The target, NADPH-dependent 7-cyano-7-deazaguanine reductase: MEKKKSPYDELQEDIRKIKLPEIEVWENKYQDRDYIVVLDVPEFTCICPKTGLPDFGVIRVEYSPDKVCIELKSFKLYIVAFRDVGIFHEHLVNRIMDDIVKAAKPKWIRVEGVINPRGGIQTTVVAEYKSGSKKK

The starting design, a 66-residue minibinder: DEEREERKRRILRDLFEQAESAFRSLQRYKEKERRGEGDRMTRLVIQSLERSMEELDEMMEEVVAQ

Co-folded model of the target and the binder:
């Protein structure tokens, strides 16, 4: 049986398995209060696993810092790495949330992905986490 | 062979459909903004849609040139 691969599919498969950069953090100096940080990613890109073609959209991260804040340069590199990653939209938004929770352990976080339409359907995915909830 | 040309046609059709869907969505978001019903996310989505149509056009040109 002969495998048929387009040059496009082969390039995407090799690239899409790259390891994601680490999200770095730094000390929150205002731990005595609650405040919100909003990170907007207006030009987000990743790869559709089914077609091998790009998906485009907006990612919005809202979080309330606890002990640390997200370091923006590392976050930008982390986000840009998804350009070569084949991932479904539901997994994408949840992966970003989980990686931030692991790195920054915020009081709460909301990640919203609004992915531009394919075939007339636009997908919006929202994932939320609040510290102190049981996760096992 | 015909496989290569069929694959090229399929990719182009997928890209055209994606661009058309983006354009229709863009019109809906721009209408929302014109009606005074948009927020910051609305503006970000408009930016993303406009950028994606540019990138899709570039990709279609690249495929055609192959």
């Amino acid at each position: 049986m002969e495998k048929k691969k387009s040059p496009y599919d082969e390039l995407q498969e090799d690239i899409r398995k790259i390891k994601l950069p680490e999200i770095e953090v730094w000390e929150n100096k205002y731990q005595d209060r609650d405040y919100i940080v909003v990170l907007d990613v207006p030009e987000f890109t990743c790869i559709c696993p089914k077609t091998g073609l790009p998906d485009f959209g907006v990612i919005r991260v809202e979080y309330s810092p606890d002990k640390v804040c997200i370091e923006l340069k590392s976050f930008k590199l982390y986000i840009v790495a998804f350009r070569d990653v084949g991932i479904f939209h539901e997994h994408l938004v949840n992966r970003i949330m989980d990686d931030i929770v692991k790195a920054a352990k915020p009081k709460w976080i909301r990640v919203e992905g609004v992915i531009n339409p394919r075939g007339g359907i636009q997908t919006t995915v929202v994932a939320e986490y609040k510290s102190g909830s049981k996760k096992k | 062979d015909e496989e290569r040309e069929e694959r090229k046609r399929r990719i182009l059709r997928d890209l055209f459909e994606q661009a058309e869907s983006a354009f229709r969505s863009l019109q809906r978001y721009k209408e929302k903004e014109r009606r005074g019903e948009g927020d910051r996310m609305t503006r970000l989505v408009i930016q993303s849609l406009e950028r994606s149509m540019e990138e899709l056009d570039e990709m279609m040109e690249e495929v055609v040139a192959q």

The site spanned target strands carrying L53, P54, F56, G57, V58 and V114, with loops at P42–E43 and N116–Q122 and a helix supplying R83. The binder's first helix ran past target L53, P54 and the longer loop, while its second lay across the strands.

All structures and binding outcomes here were predicted by computation, and none was measured in an experiment. Each mutant was made from the current lead and compared with it, beginning with the starting design.

## Mutant 1: Q to M at position 18

Binder Q18, in the first helix, hydrogen-bonded to target R118 and the backbone of P54. With methionine there, the design ranked about level with the current lead.

M18 rested against target L53 and R118 without those bonds, and binder S48 lost its bond to target N116. Added nonpolar contact may have offset the polar losses. The edit was not kept.

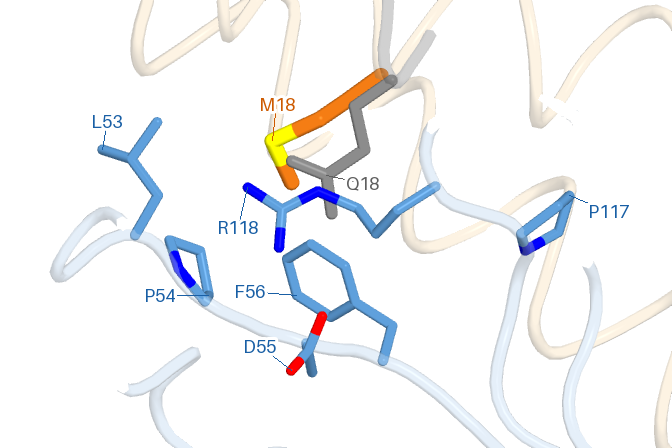
Q (gray) to M (orange) at position 18, with target L53, P54, P117 and R118 among the residues in blue. Each close-up shows one of several predicted models, with close polar atoms joined by dashes; the description keeps to bonds found in a majority of the models.

## Mutant 2: S to L at position 52

In the second helix, binder S52 touched target F56 and hydrogen-bonded to N116. Predicted affinity decreased when it became leucine.

No reliable bound arrangement emerged. Leucine is bulkier and has no hydroxyl, so crowding or lost hydrogen bonding could have been responsible.

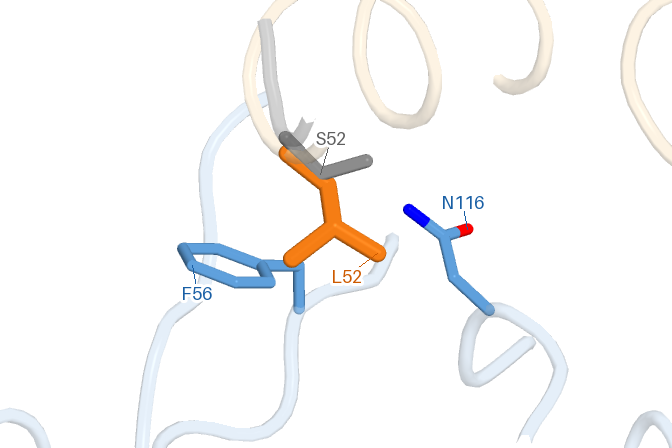
S to L at position 52, overlaid on the earlier design's pose, with target F56 and N116.

## Mutant 3: S to W at position 52

Tryptophan replaced the same serine beside target F56 and N116. The mutant scored below the current lead.

Its placement on the target was uncertain. An aromatic ring can stack with phenylalanine, but there was probably too little room here.

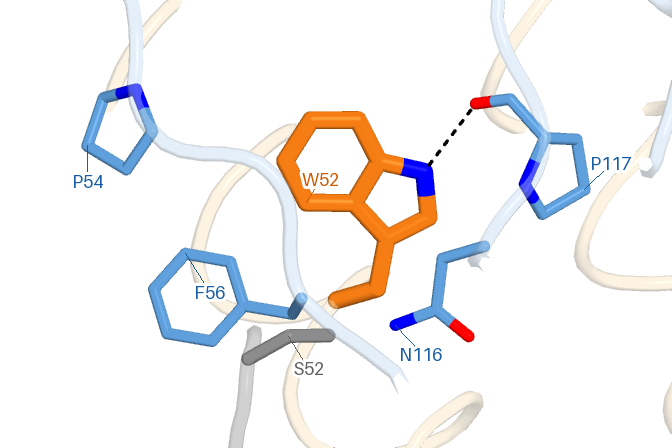
S to W at position 52, with target P54, F56, N116 and P117.

## Mutant 4: L to H at position 49

Binder L49 leaned on target N116 from the second helix. Histidine left predicted affinity essentially unchanged.

H49 kept that contact and added a hydrogen bond to N116, while binder Y29 lost its packing against target Q122. The new bond may only have repaid the cost of taking a polar group out of water.

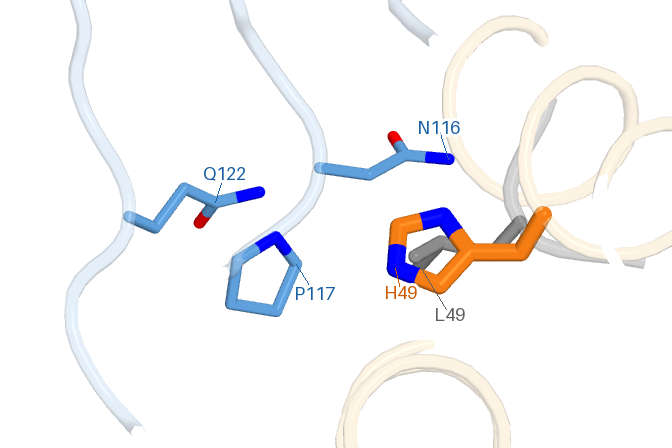
L to H at position 49, with target N116, P117 and Q122.

## Mutant 5: S to A at position 21

Binder S21, in the first helix, touched target P117 and hydrogen-bonded to the backbone of G120. The alanine mutant ranked alongside the current lead.

A21 retained only the P117 contact, and binder D14 lost touch with target L53. The serine's hydrogen bond apparently contributed little.

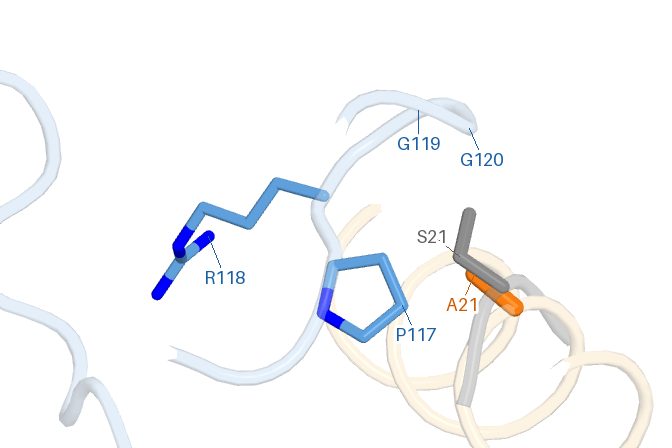
S to A at position 21, with target P117 through G120.

## Mutant 6: S to N at position 48

From the second helix, binder S48 hydrogen-bonded to target N116 and the backbone of G57. Asparagine made no clear difference to the ranking.

N48 preserved those bonds, added one to the target's P42 backbone and reached V58. However, binder Q47 lost its contacts with target P42 and E43, as did binder D14 with target L53. Gains and losses may have cancelled.

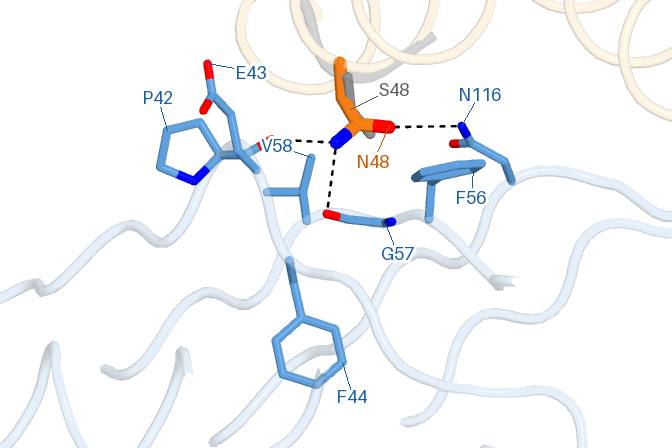
S to N at position 48, with target P42, E43, G57, V58 and N116.

## Mutant 7: M to F at position 41

Binder M41, in the second helix, lay across target strand residues V58, R60 and E112. With phenylalanine, the design ranked lower.

The complex could not be modelled with confidence. A flexible methionine may follow this surface more easily than a rigid ring.

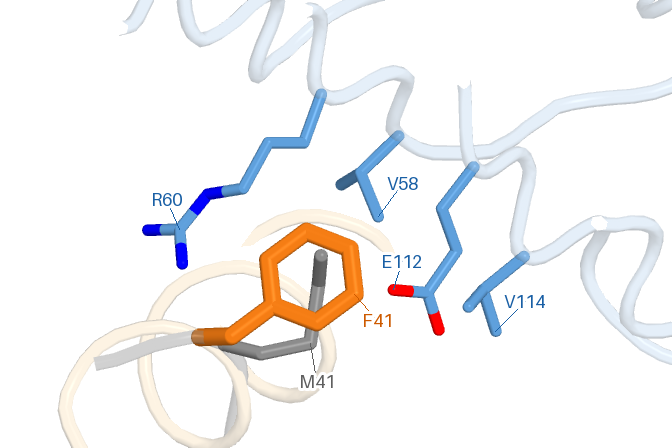
M to F at position 41, with target V58, R60, E112 and V114.

## Mutant 8: L to I at position 15

Binder L15 made a nonpolar contact from the first helix to target L53. Predicted affinity held steady with isoleucine.

I15 met the same residue, suggesting that this contact tolerated either branching pattern.

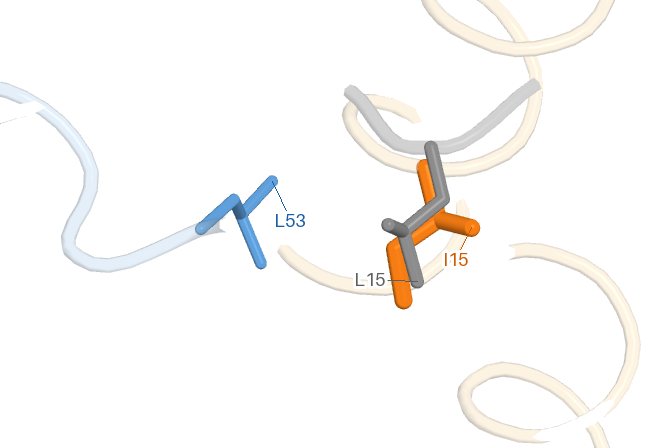
L to I at position 15, with target L53.

## Mutant 9: Q to K at position 47

Binder Q47, in the second helix, touched target P42 and hydrogen-bonded to E43. The lysine mutant scored about the same as the current lead.

K47 found no lasting partner, despite the negative charge on target E43, and binder S48 lost its packing against target G57. The glutamine's contacts therefore seemed dispensable.

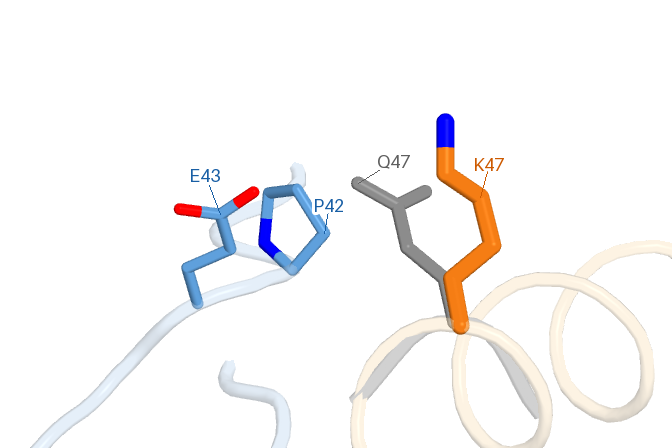
Q to K at position 47, with target P42 and E43.

## Mutant 10: S to Y at position 52

This edit put tyrosine in place of the serine that touched target F56 and bonded to N116. Predicted affinity decreased sharply.

There was no dependable pose to inspect. Leucine, tryptophan and tyrosine are all much larger than serine, and tyrosine's hydroxyl offered no rescue, making size the likeliest shared problem.

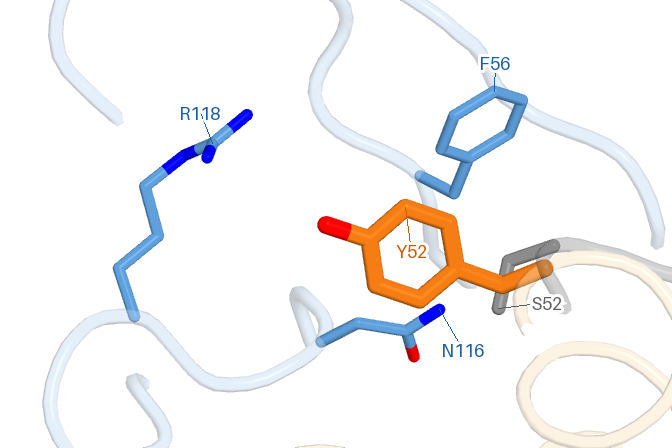
S to Y at position 52, with target F56, N116 and R118.

## Mutant 11: A to D at position 22

Binder A22, in the first helix, only grazed target P117. The aspartate mutant scored far below the current lead.

It could not be placed confidently, and alanine's slight contact did not explain so large an effect. One possibility is that a charge in a tight, sheltered spot disturbed the binder's helices or their approach to the loop.

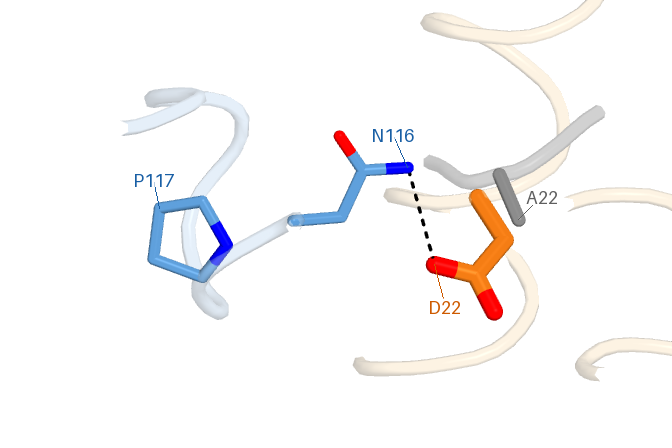
A to D at position 22, with target N116 and P117.

## Mutant 12: E to L at position 55

Binder E55, in the second helix, lay against target F56 and formed a salt bridge with R83. Leucine left the ranking about where it was.

L55 kept the F56 contact but gave up the bridge, and binder D14 and Q47 lost their target contacts. Exposed salt bridges often add little, and a nonpolar neighbor for F56 may have compensated. The starting design remained the current lead.

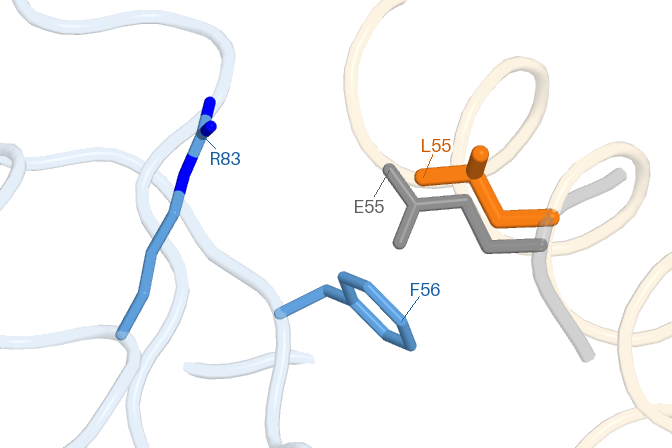
E to L at position 55, with target F56 and R83.

## Mutant 13: S to D at position 21

Aspartate replaced the serine that touched target P117 and bonded to the G120 backbone. The modelled interface improved, and this mutant became the current lead.

D21 sat against target P117 and G119 and hydrogen-bonded to the backbones of both G119 and G120, although binder D14 lost contact with target L53. Glycines leave their backbone NH groups accessible, and a carboxylate can accept bonds from neighboring ones. That fit could explain why aspartate helped where serine and alanine were interchangeable.

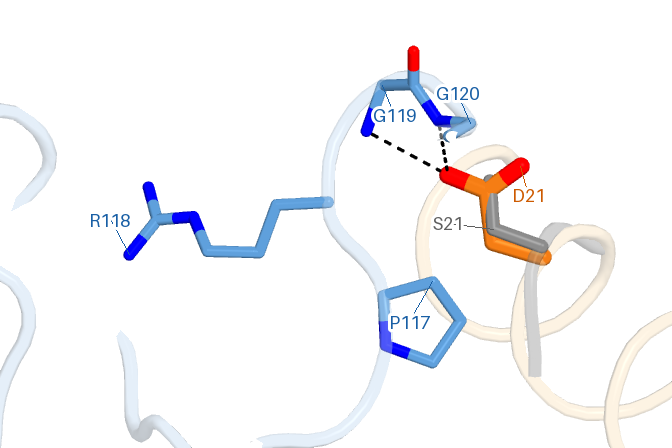
S to D at position 21, with target P117, R118, G119 and G120.

## Mutant 14: S to L at position 48

With D21 carried forward, leucine replaced binder S48, which bonded to target N116 and the G57 backbone. The mutant ranked lower than the current lead.

L48 touched target F56, G57 and V58 but made no hydrogen bonds. Among other shifts, binder D21 lost its packing against target G119, and target Q122 bonded to binder S25 instead of Y29. Since the similarly sized asparagine had been tolerated, leucine's likely drawback was covering polar groups without satisfying them.

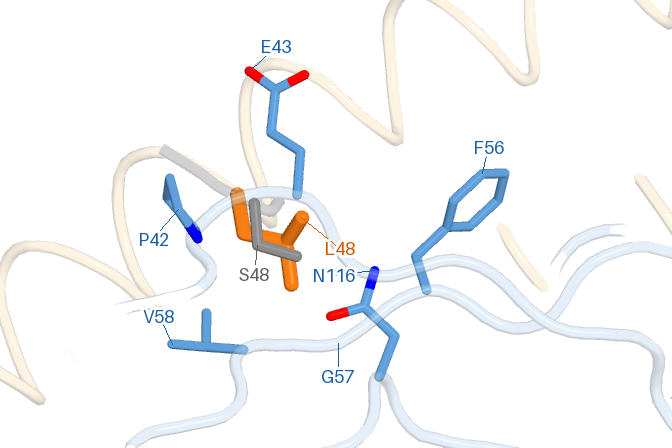
S to L at position 48, with target F56, G57, V58 and N116.

## Mutant 15: L to Y at position 56

Binder L56, in the second helix, rested on target F56. The modelled interface deteriorated with tyrosine.

Y56 still met that ring, but contacts shifted elsewhere: binder Q18 lost its bond to the target's P54 backbone, and binder D21 its packing against target G119. The larger side chain may have nudged the first helix out of place.

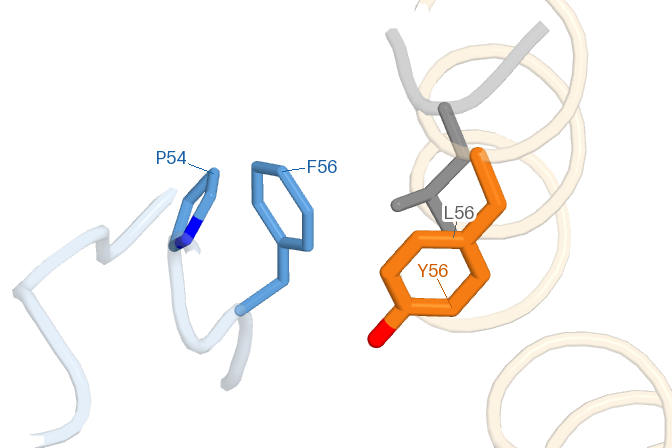
L to Y at position 56, with target P54 and F56.

## Mutant 16: S to N at position 48, alongside D21

Asparagine again replaced the serine bonded to target G57 and N116, now in the binder carrying D21. Predicted affinity stayed about the same, so S48 remained.

As before, N48 kept those bonds and gained target V58 and the P42 backbone, while binder Q47 let go of target P42 and E43. The repeat suggested a trade between neighboring binder residues.

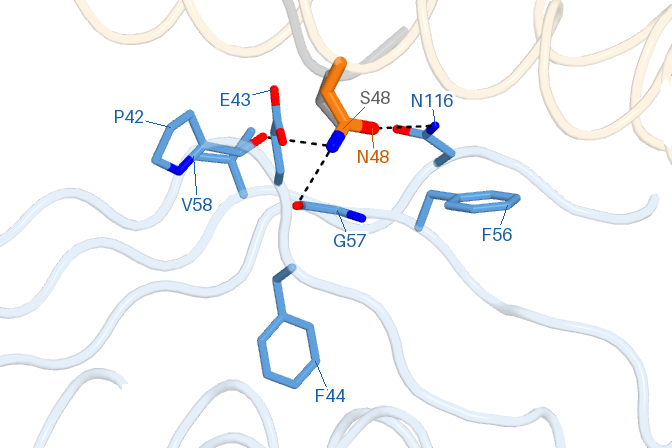
S to N at position 48, with target P42, E43, G57, V58 and N116.

## Mutant 17: V to I at position 45

Binder V45, in the second helix, contacted target V114. Isoleucine scored on a par with the current lead.

I45 still touched V114, but binder M41 no longer did, so the extra carbon may simply have redistributed the packing. Binder S52 also lost its bond to target N116, hinting that its small size mattered more than that bond.

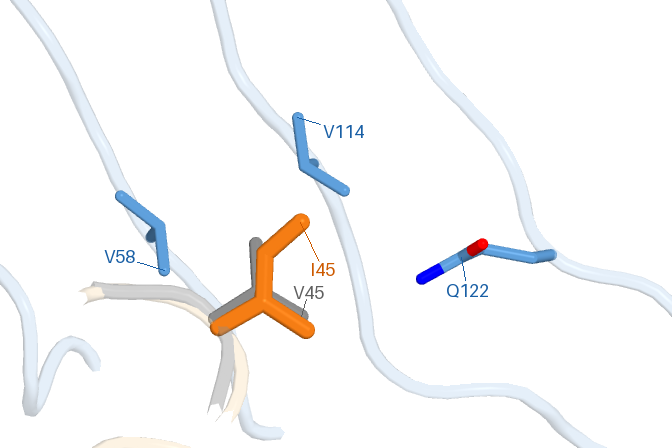
V to I at position 45, with target V58, V114 and Q122.

## Mutant 18: M to F at position 41, alongside D21

In the current lead, binder M41 covered target V58, R60 and V114. Changing it to phenylalanine decreased predicted affinity.

F41 touched all of these plus target E112, but binder Q47 lost its contacts and binder S48 its packing against target G57. Although binder S25 gained a bond to target Q122, the ring probably made the second helix sit less well.

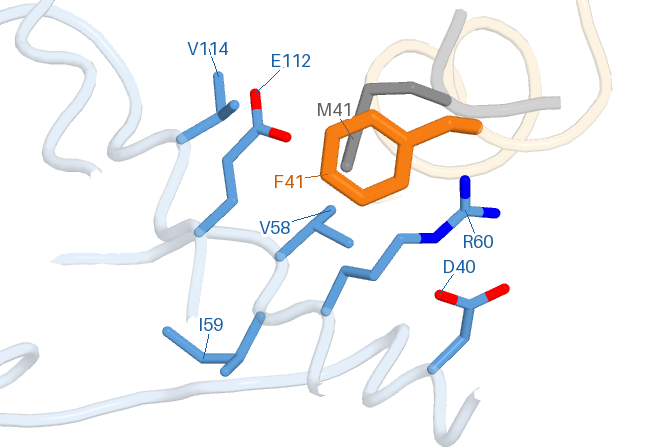
M to F at position 41, with target V58, R60, E112 and V114.

## Mutant 19: R to F at position 51

Binder R51, in the second helix, lay against target E43 without forming a salt bridge. With phenylalanine, the mutant ranked far higher and became the current lead.

F51 kept the E43 contact and also reached target F56. The likely benefit was exchanging a flexible, charged side chain for a rigid ring that covered more of the target's aromatic surface.

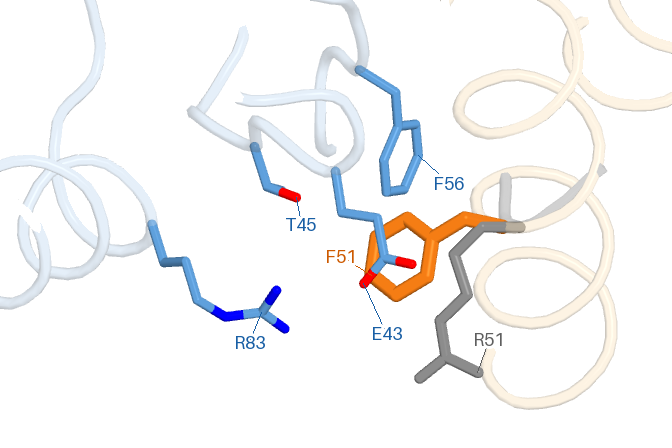
R to F at position 51, with target E43, T45, F56 and R83.

## What this target wants from a binder

The best design combined S to D at position 21 with R to F at position 51. It ranked far above the start, and its interface was predicted with confidence.

Its sequence: DEEREERKRRILRDLFEQAEDAFRSLQRYKEKERRGEGDRMTRLVIQSLEFSMEELDEMMEEVVAQ

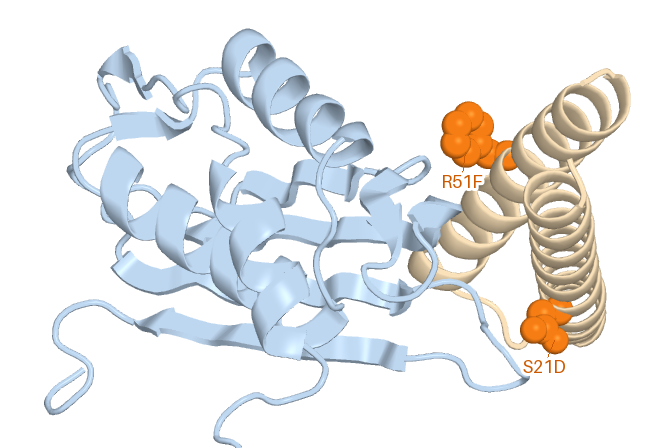
The final complex, with the target in pale blue, the binder in pale orange, and binder D21 and F51 as orange spheres.

The predictions favored aspartate at binder position 21, facing the target's G119–G120 backbone, and phenylalanine at 51, beside target F56. Around these, they supported a compact polar side chain at 48, either serine or asparagine, and keeping the small S52 and A22. Binder M41 and L56 supplied nonpolar contact, as did positions 15 and 45, where isoleucine served about equally well. Positions 18, 47, 49 and 55 each tolerated the one alternative tried, without gain.

The predictions disfavored bulky residues at 52, aspartate at 22, leucine at 48, phenylalanine at 41 and tyrosine at 56. For this site, they pointed to a binder that covers target F56, gives the nearby backbone hydrogen-bonding partners, and stays small where the fit appears tight.